User: What surface does this minibinder cover on its target, a resolvase-like protein from Actinomycetes?

Target sequence: MPPVTCDPRSPRDTHPRTRCSIRVGLYQRWPTLRESDHLQTYVASQPGWHIALRSSDYASGGTLKRPGLQRILAAARSGDIDVLVVNHLYSLSRRTQHLAFVLSELTSRGVRVVSAADPALDTETAHGLFLVRVVTAVAEIEQTGAVADRRDRRRHEQLSGDESPLAG

Starting binder: DSYSLKIIRVLAMLFRALARGVKASELESIEEELEEVFKNINEEGLEKIIELLREYIERFGVDEENGRRYIERLRRIYRRVKQ

Predicted structure:
């Protein structure tokens, strides 16, 4: 299983995904300086990675209508990023159904998803990709009402209390 | 911290144990966490977890007999929790 090595032997390389430079998207929800530094350090430690898109939102994780998240999804659809880095998966959403949707959109477009805080959550690995299926199955369990009473109460509280005092 | 993330983490622990060849009879270390997961799901939810386990066994080449014992153990724990 040899890795693809960078070879700048031709300026007409027609395989952008084999380039030395890996285009990284960063996404944060309610970013802090500490988290931003952590993510920057994480990306800098990865050979060939560079931040091509940095996007964030000041919003609850209870909705997909977040301009920063939508910018990431649009970049994935356009083939403009190779890897998405988040600190935790719940930065993408705290609702499992939305998390499953976002992960599916990213992976179906060939975008690798990595959690800097939990490196086992890396969709380049077979086990990490299987975790996407696990997230999807758990979302289905929630949708069928297996834990609906607890999830409905939490979702309601998040919507009604969705005014964060922090402006990160 | 969400309950869904707890379910995902417990399942990851279960699959890791299976991948390492841990026998179903030696799952004491995660039995309490499985009980917590099973308290809050119904039979349909259990069957989805079992489907994941079957897919994992097939995809990662895990010993089929030990995998079946894992399934039987999960069903037994579920019945105990729901009594």
């Amino acid at each position: 299983m040899p890795p693809v090595t960078c070879d700048p032997r031709s300026p007409r390389d027609t395989h952008p995904r084999t380039r030395c430079s890996i285009r990284v998207g960063l996404y944060q929800r309610w970013p802090t300086l500490r988290e931003s530094d952590h993510l920057q350090t994480y990306v800098a430690s990865q050979p060939g990675w560079h931040i091509a898109l940095r996007s964030s939102d000041y919003a609850s994780g209870g909705t997909l209508k977040r301009p920063g998240l939508q910018r990431i999804l649009a970049a994935a659809r356009s083939g403009d990023i190779d890897v998405l880095v988040v600190n935790h998966l719940y930065s993408l959403s705290r609702r499992t159904q939305h998390l499953a949707f976002v992960l599916s959109e990213l992976t179906s477009r060939g975008v690798r998803v990595v959690s800097a805080a939990d490196p086992a959550l890396d969709t380049e690995t077979a086990h990490g990709l299987f975790l996407v299926r696990v997230v999807t199955a758990v979302a289905e369990i929630e949708q069928t009402g297996a834990v609906a009473d607890r999830r409905d109460r939490r979702r309601h509280e998040q919507l009604s209390g969705d005014e964060s005092p922090l402006a990160g | 911290d969400s309950y869904s993330l707890k379910i995902i983490r417990v399942l990851a622990m279960l699959f890791r144990a299976l991948a390492r060849g841990v026998k179903a009879s030696e799952l004491e270390s995660i039995e309490e966490e499985l009980e917590e997961v099973f308290k809050n799901i119904n039979e349909e939810g259990l069957e989805k977890i079992i489907e994941l386990l079957r897919e994992y066994i097939e995809r990662f080449g895990v010993d089929e007999e030990n995998g079946r014992r894992y399934i039987e153990r999960l069903r037994r724990i579920y019945r105990r929790v729901k009594q």

Advisor: It covers a largely hydrophobic helical stretch, roughly from the target's Ala126 to Glu142, using its own first and third helices. All structures and outcomes here are computed predictions, with no assay behind them.

User: What happens with binder alanine 12 to glycine and phenylalanine 60 to glycine?

Advisor: The variant scores below the starting design. Position 12, in the first helix, only grazes the target either way. In the third helix, Gly60 gives up the ring's packing on target Ala126, His127 and Phe130, and binder Tyr56 stops packing on His127. Either glycine could also loosen its helix.

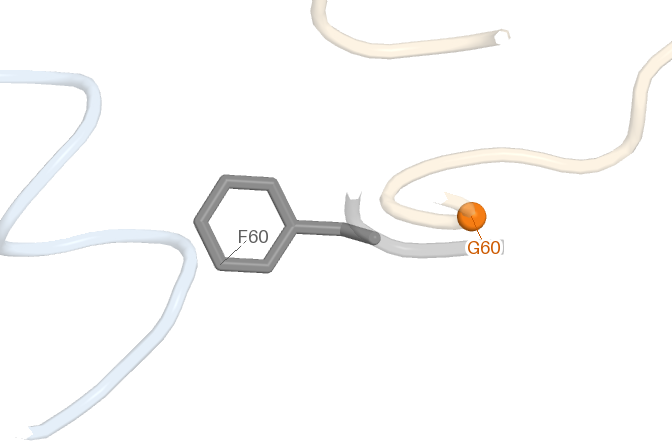
Phenylalanine 60 to glycine is overlaid on the new pose, with the old side chain gray, the new residue orange, and no target residue (blue in close-ups) near enough to draw. Only one of the repeated predictions is pictured each time, with dashes for its possible hydrogen bonds; some don't hold up in repeat predictions, and the text doesn't count them.

User: And glutamate 55 to aspartate with phenylalanine 60 to methionine?

Advisor: This pair is expected to reduce affinity. Asp55, in the third helix, preserves the packing on target Phe130 and the salt bridge to Arg133. Met60 holds only target Ala126, so the missing ring is the likelier cause.

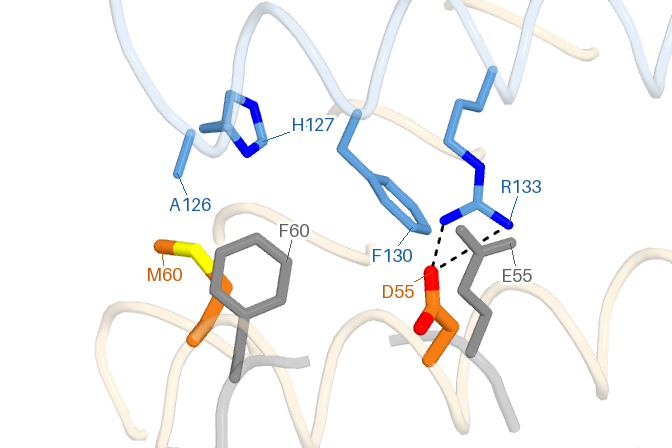
Glutamate 55 to aspartate and phenylalanine 60 to methionine appear with target Ala126, His127, Phe130 and Arg133.

User: What about isoleucine 8 to alanine?

Advisor: It is predicted to be deleterious. From the first helix, Ile8 packs against target Val135 and Val138, which alanine hardly reaches. The binder shifts and its Asn42 leaves target Ala146, suggesting that a methyl group is too small to seat this helix.

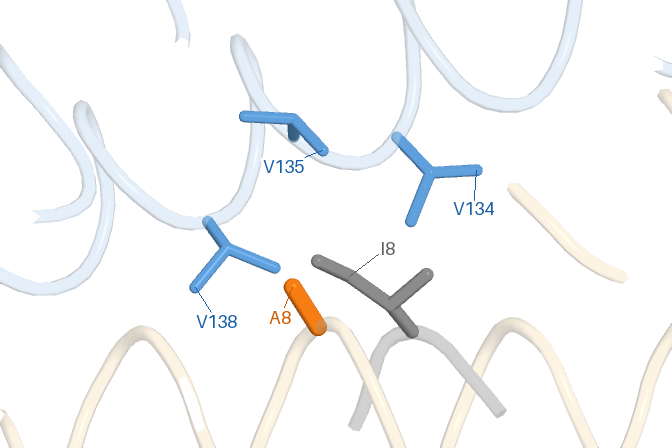
Isoleucine 8 to alanine is shown beside target Val134, Val135 and Val138.

User: Suppose we combine leucine 52 to tyrosine and glutamate 55 to tyrosine.

Advisor: That scores far below the starting design. Leu52, in the third helix, normally rests on target Arg133, Val134 and Ala137, with Glu55 alongside. The variant has no reliably predicted placement, so crowding by the rings is only a guess.

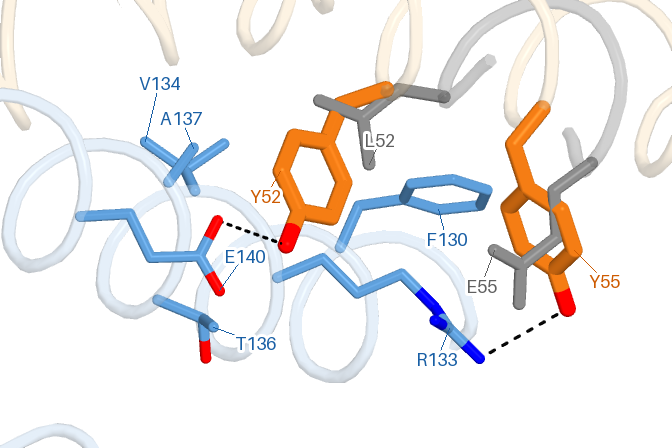
Leucine 52 to tyrosine and glutamate 55 to tyrosine appear near target Phe130, Arg133, Val134 and Ala137.

User: How does glutamate 55 to lysine fare?

Advisor: It is expected to reduce affinity sharply. Lysine still lies against target Phe130, but the salt bridge to Arg133 disappears. Putting a positive charge where that arginine had an acidic partner probably explains the drop.

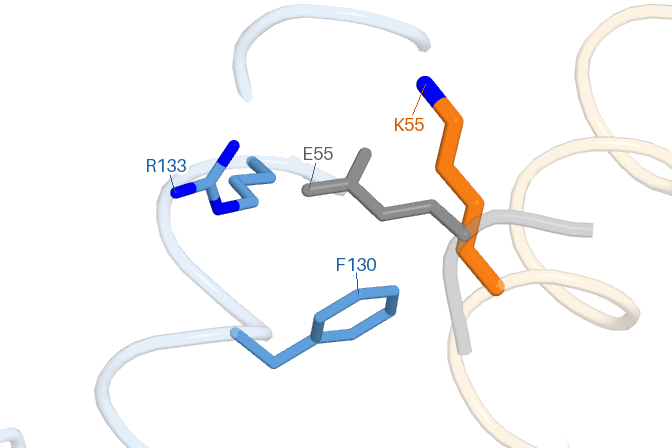
Glutamate 55 to lysine is drawn with target Phe130 and Arg133.

User: What of aspartate 1 to glutamine with glutamate 44 to asparagine?

Advisor: Together they are predicted to be neutral, and neither is kept. The terminal residue only brushes the target around Arg94 in either form. In the third helix, Asn44 loses glutamate's contact with target Thr144, and binder Ile49 leaves Ile141, at no evident net cost.

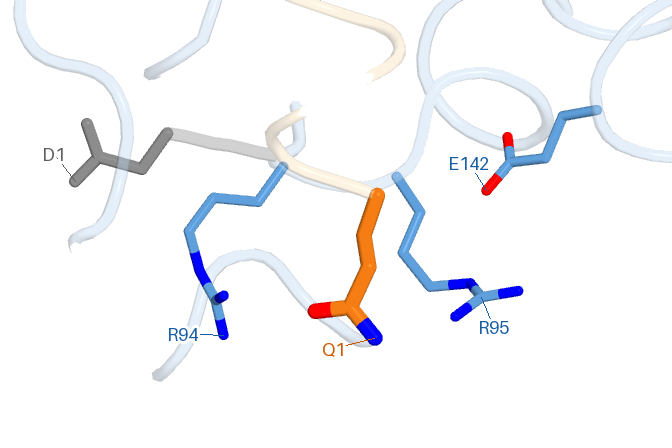
Aspartate 1 to glutamine is overlaid on the new pose near target Arg94, Arg95 and Glu142.

User: And isoleucine 8 to valine?

Advisor: This is expected to enhance affinity, and the variant becomes the working design. Valine retains the packing on target Val135 and Val138, while binder Leu5 gains contact with Arg94. A slightly smaller branched side chain may let the helix settle better while still reaching the surface that alanine misses.

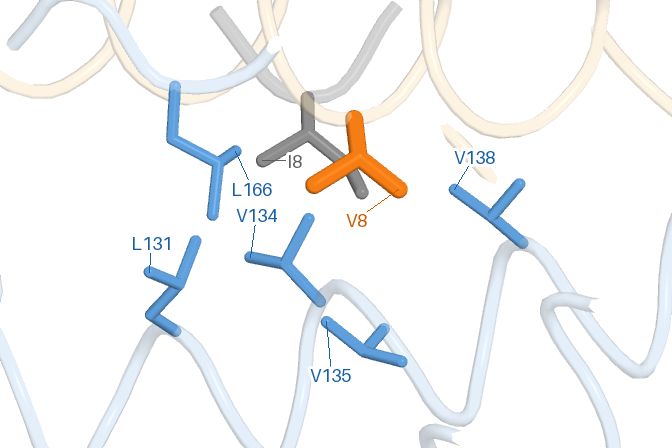
Isoleucine 8 to valine is shown with target Leu131, Val134, Val135 and Val138.

User: What about asparagine 40 to glycine with phenylalanine 60 to leucine?

Advisor: The pair scores far below the working design. In the second helix, position 40 loses its faint contact with target Ala146 and Val147. Leu60 merely skims Ala126 and misses Phe130, and binder Leu52 leaves Arg133. Leucine may be a poor stand-in for a flat ring, though the two effects are not separated.

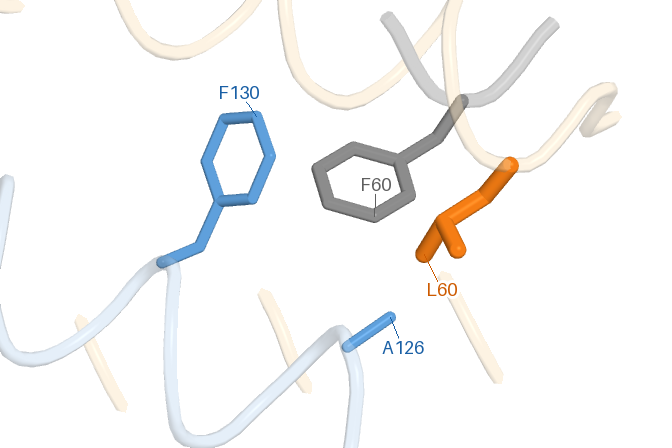
Phenylalanine 60 to leucine appears beside target Ala126 and Phe130.

User: How about tyrosine 3 to leucine and leucine 5 to valine?

Advisor: These first-helix substitutions are predicted to be beneficial, and both join the working design. Position 3 has no lasting contact before or after. Leu5 lies against target Arg94, whereas Val5 packs on Tyr90, plausibly a better partner for a hydrophobic side chain. Neither substitution can be credited alone.

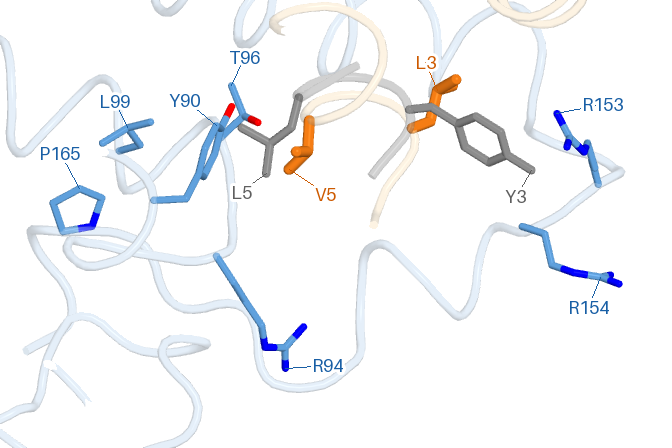
Tyrosine 3 to leucine and leucine 5 to valine are shown with target residues including Tyr90, Arg94 and Thr96.

User: And isoleucine 7 to asparagine with arginine 16 to methionine?

Advisor: A large reduction in affinity is expected. Both sit in the first helix. Asn7 still touches target Val138, but sets a polar amide against a nonpolar side chain. Met16 trades arginine's salt bridge with target Asp118 for packing on His127. Either change could be costly.

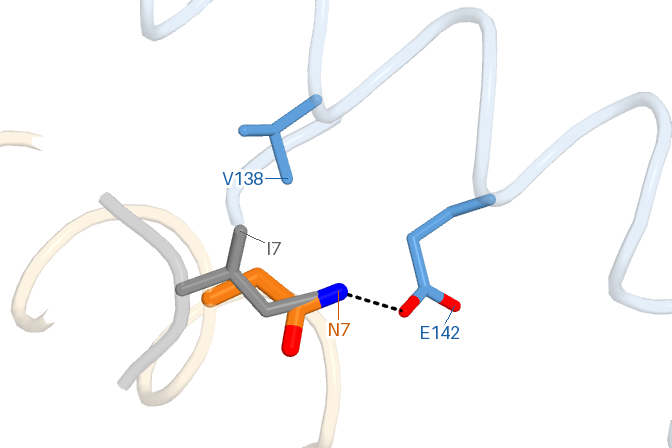
Isoleucine 7 to asparagine is drawn with target Val138 and Glu142.

User: What does valine 8 to isoleucine do at this stage?

Advisor: It is predicted to be strongly deleterious. Isoleucine adds target Tyr90 to the contacts with Val135 and Val138, but binder Leu11 comes off Val134. The extra bulk may prop the helix away from its neighboring contacts.

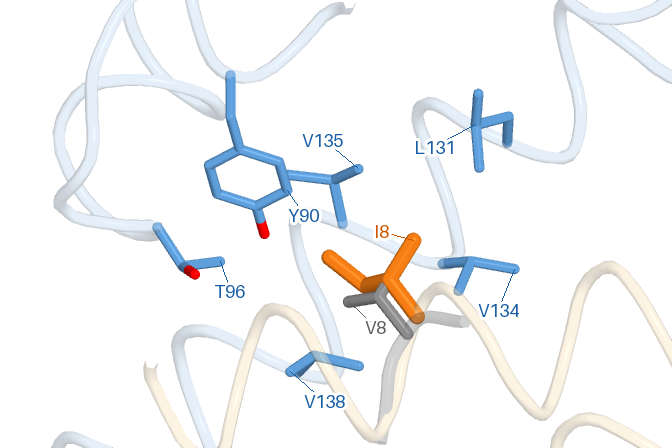
Valine 8 to isoleucine appears with target Tyr90, Val134, Val135 and Val138.

User: Consider lysine 48 to glutamate with phenylalanine 60 to isoleucine.

Advisor: That variant scores far below the working design. Position 48, in the third helix, stays on target Ile141, but its salt bridge with Glu140 becomes a meeting of negative charges. Ile60 keeps Ala126 and loses His127 and Phe130. Both repulsion and lost packing may contribute.

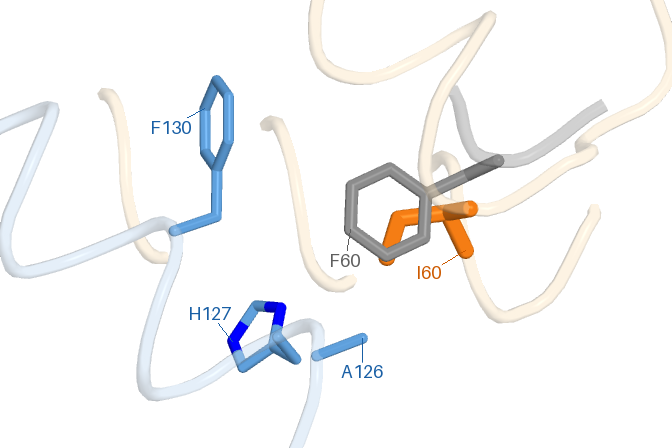
Phenylalanine 60 to isoleucine is shown with target Ala126, His127 and Phe130.

User: And phenylalanine 60 to glutamine by itself?

Advisor: It is predicted to be highly deleterious. Glutamine scarcely reaches target Ala126 and abandons His127 and Phe130, while binder Tyr56 loses its packing on His127. This lone substitution suggests that the ring both covers the aromatic patch and supports its neighbor.

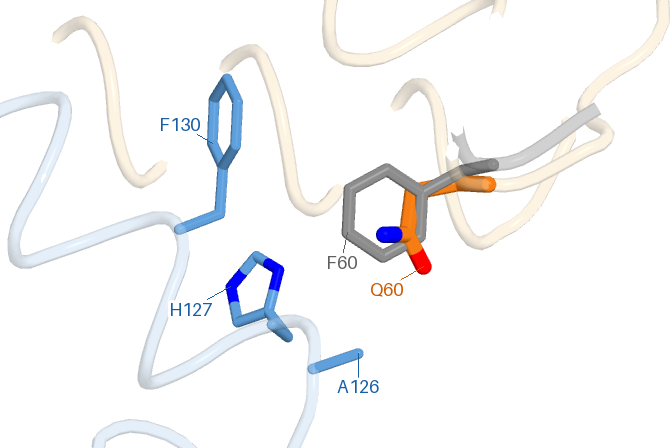
Phenylalanine 60 to glutamine is drawn beside target Ala126, His127 and Phe130.

User: What about asparagine 40 to arginine with glutamate 55 to arginine?

Advisor: They are expected to reduce affinity. Position 40, previously without steady contact, gains a backbone hydrogen bond to target Ala148. Arg55 stays on Phe130 but loses the salt bridge to Arg133, which now has binder Arg59 nearby. As with lysine, mismatched charge is a likely cause.

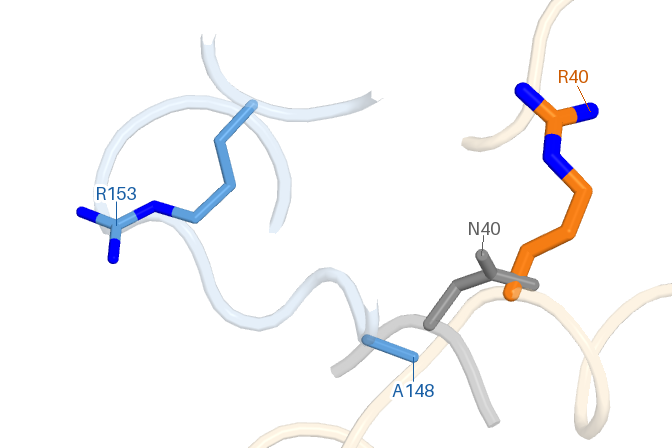
Asparagine 40 to arginine appears with target Ala148 and Arg153.

User: How do alanine 12 to phenylalanine and asparagine 40 to glycine fare?

Advisor: They score above the working design, and both are carried forward. Where alanine just grazes target Leu131, Phe12 packs against Leu89, Leu121, Leu131, Val134 and Val135. Gly40 only brushes the loop from Ala146 to Ala148. Filling the hydrophobic pocket is the likelier benefit, although it is not isolated.

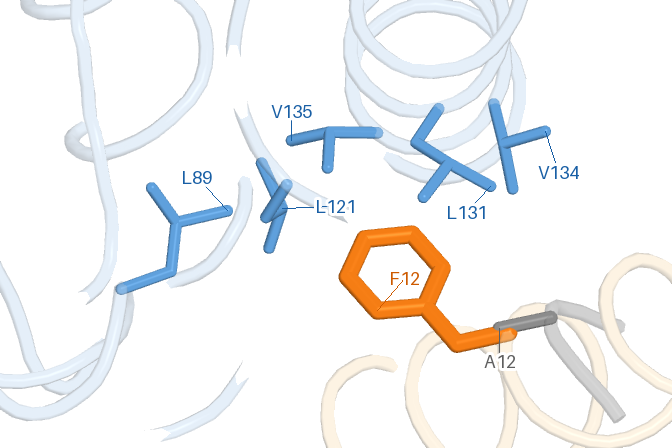
Alanine 12 to phenylalanine is shown among target Leu89, Leu121, Leu131, Val134 and Val135.

User: And valine 5 to leucine with phenylalanine 12 to alanine?

Advisor: This is expected to reduce affinity greatly. Ala12 vacates the pocket, Leu5 moves from target Tyr90 to Arg94, and binder Val8 also loses Tyr90. Gly40 remains, so it evidently cannot make up for these reversions.

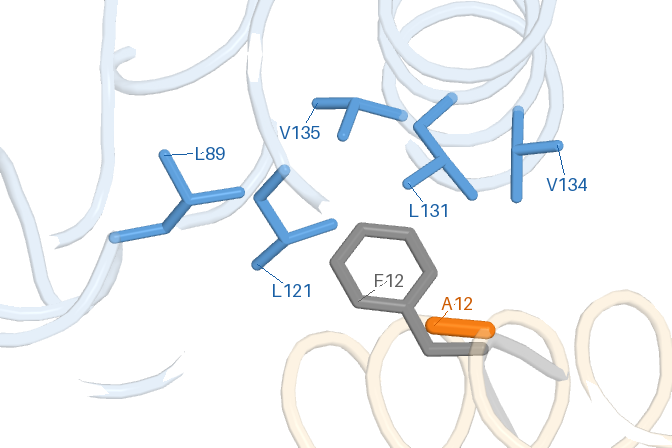
Phenylalanine 12 to alanine is drawn among target Leu89, Leu121, Leu131, Val134 and Val135.

User: Which design is best overall?

Advisor: The working design carrying Leu3, Val5, Val8, Phe12 and Gly40 scores far above the start, with a confidently predicted interface.

Final binder: DSLSVKIVRVLFMLFRALARGVKASELESIEEELEEVFKGINEEGLEKIIELLREYIERFGVDEENGRRYIERLRRIYRRVKQ

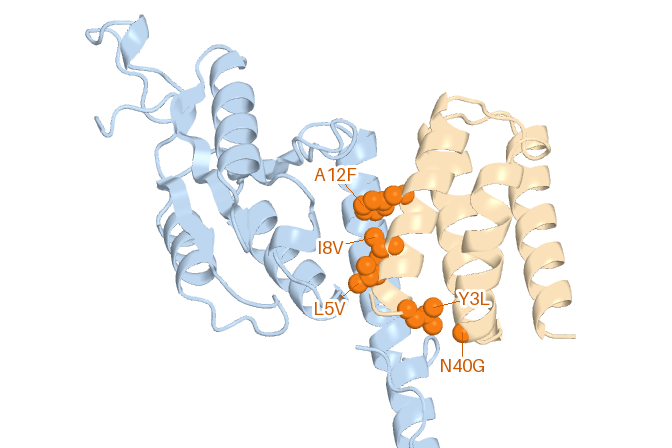
The final complex shows the target in pale blue, the binder in pale orange, and side chains differing from the start as orange spheres.

User: What does this target want from a binder?

Advisor: The predictions favor closely fitted hydrophobic side chains. On the binder's first helix, that means valine at 8 against target Val135 and Val138 and, on evidence from paired substitutions, valine at 5 on Tyr90 and phenylalanine at 12 in the pocket around Leu131. Binder Ile7, Leu11 and Phe15 extend this surface.

On the third helix, they favor phenylalanine at 60 against target His127 and Phe130, supported by binder Tyr56 and Leu52, and an acid at 55, preferably glutamate, facing target Arg133. Binder Arg16, which pairs with target Asp118, and Lys48, near Glu140, look worth keeping, though neither is changed alone.

The predictions disfavor alanine or isoleucine at 8, positive charge at 55, tyrosines at 52 and 55 together, and giving up the ring at 60.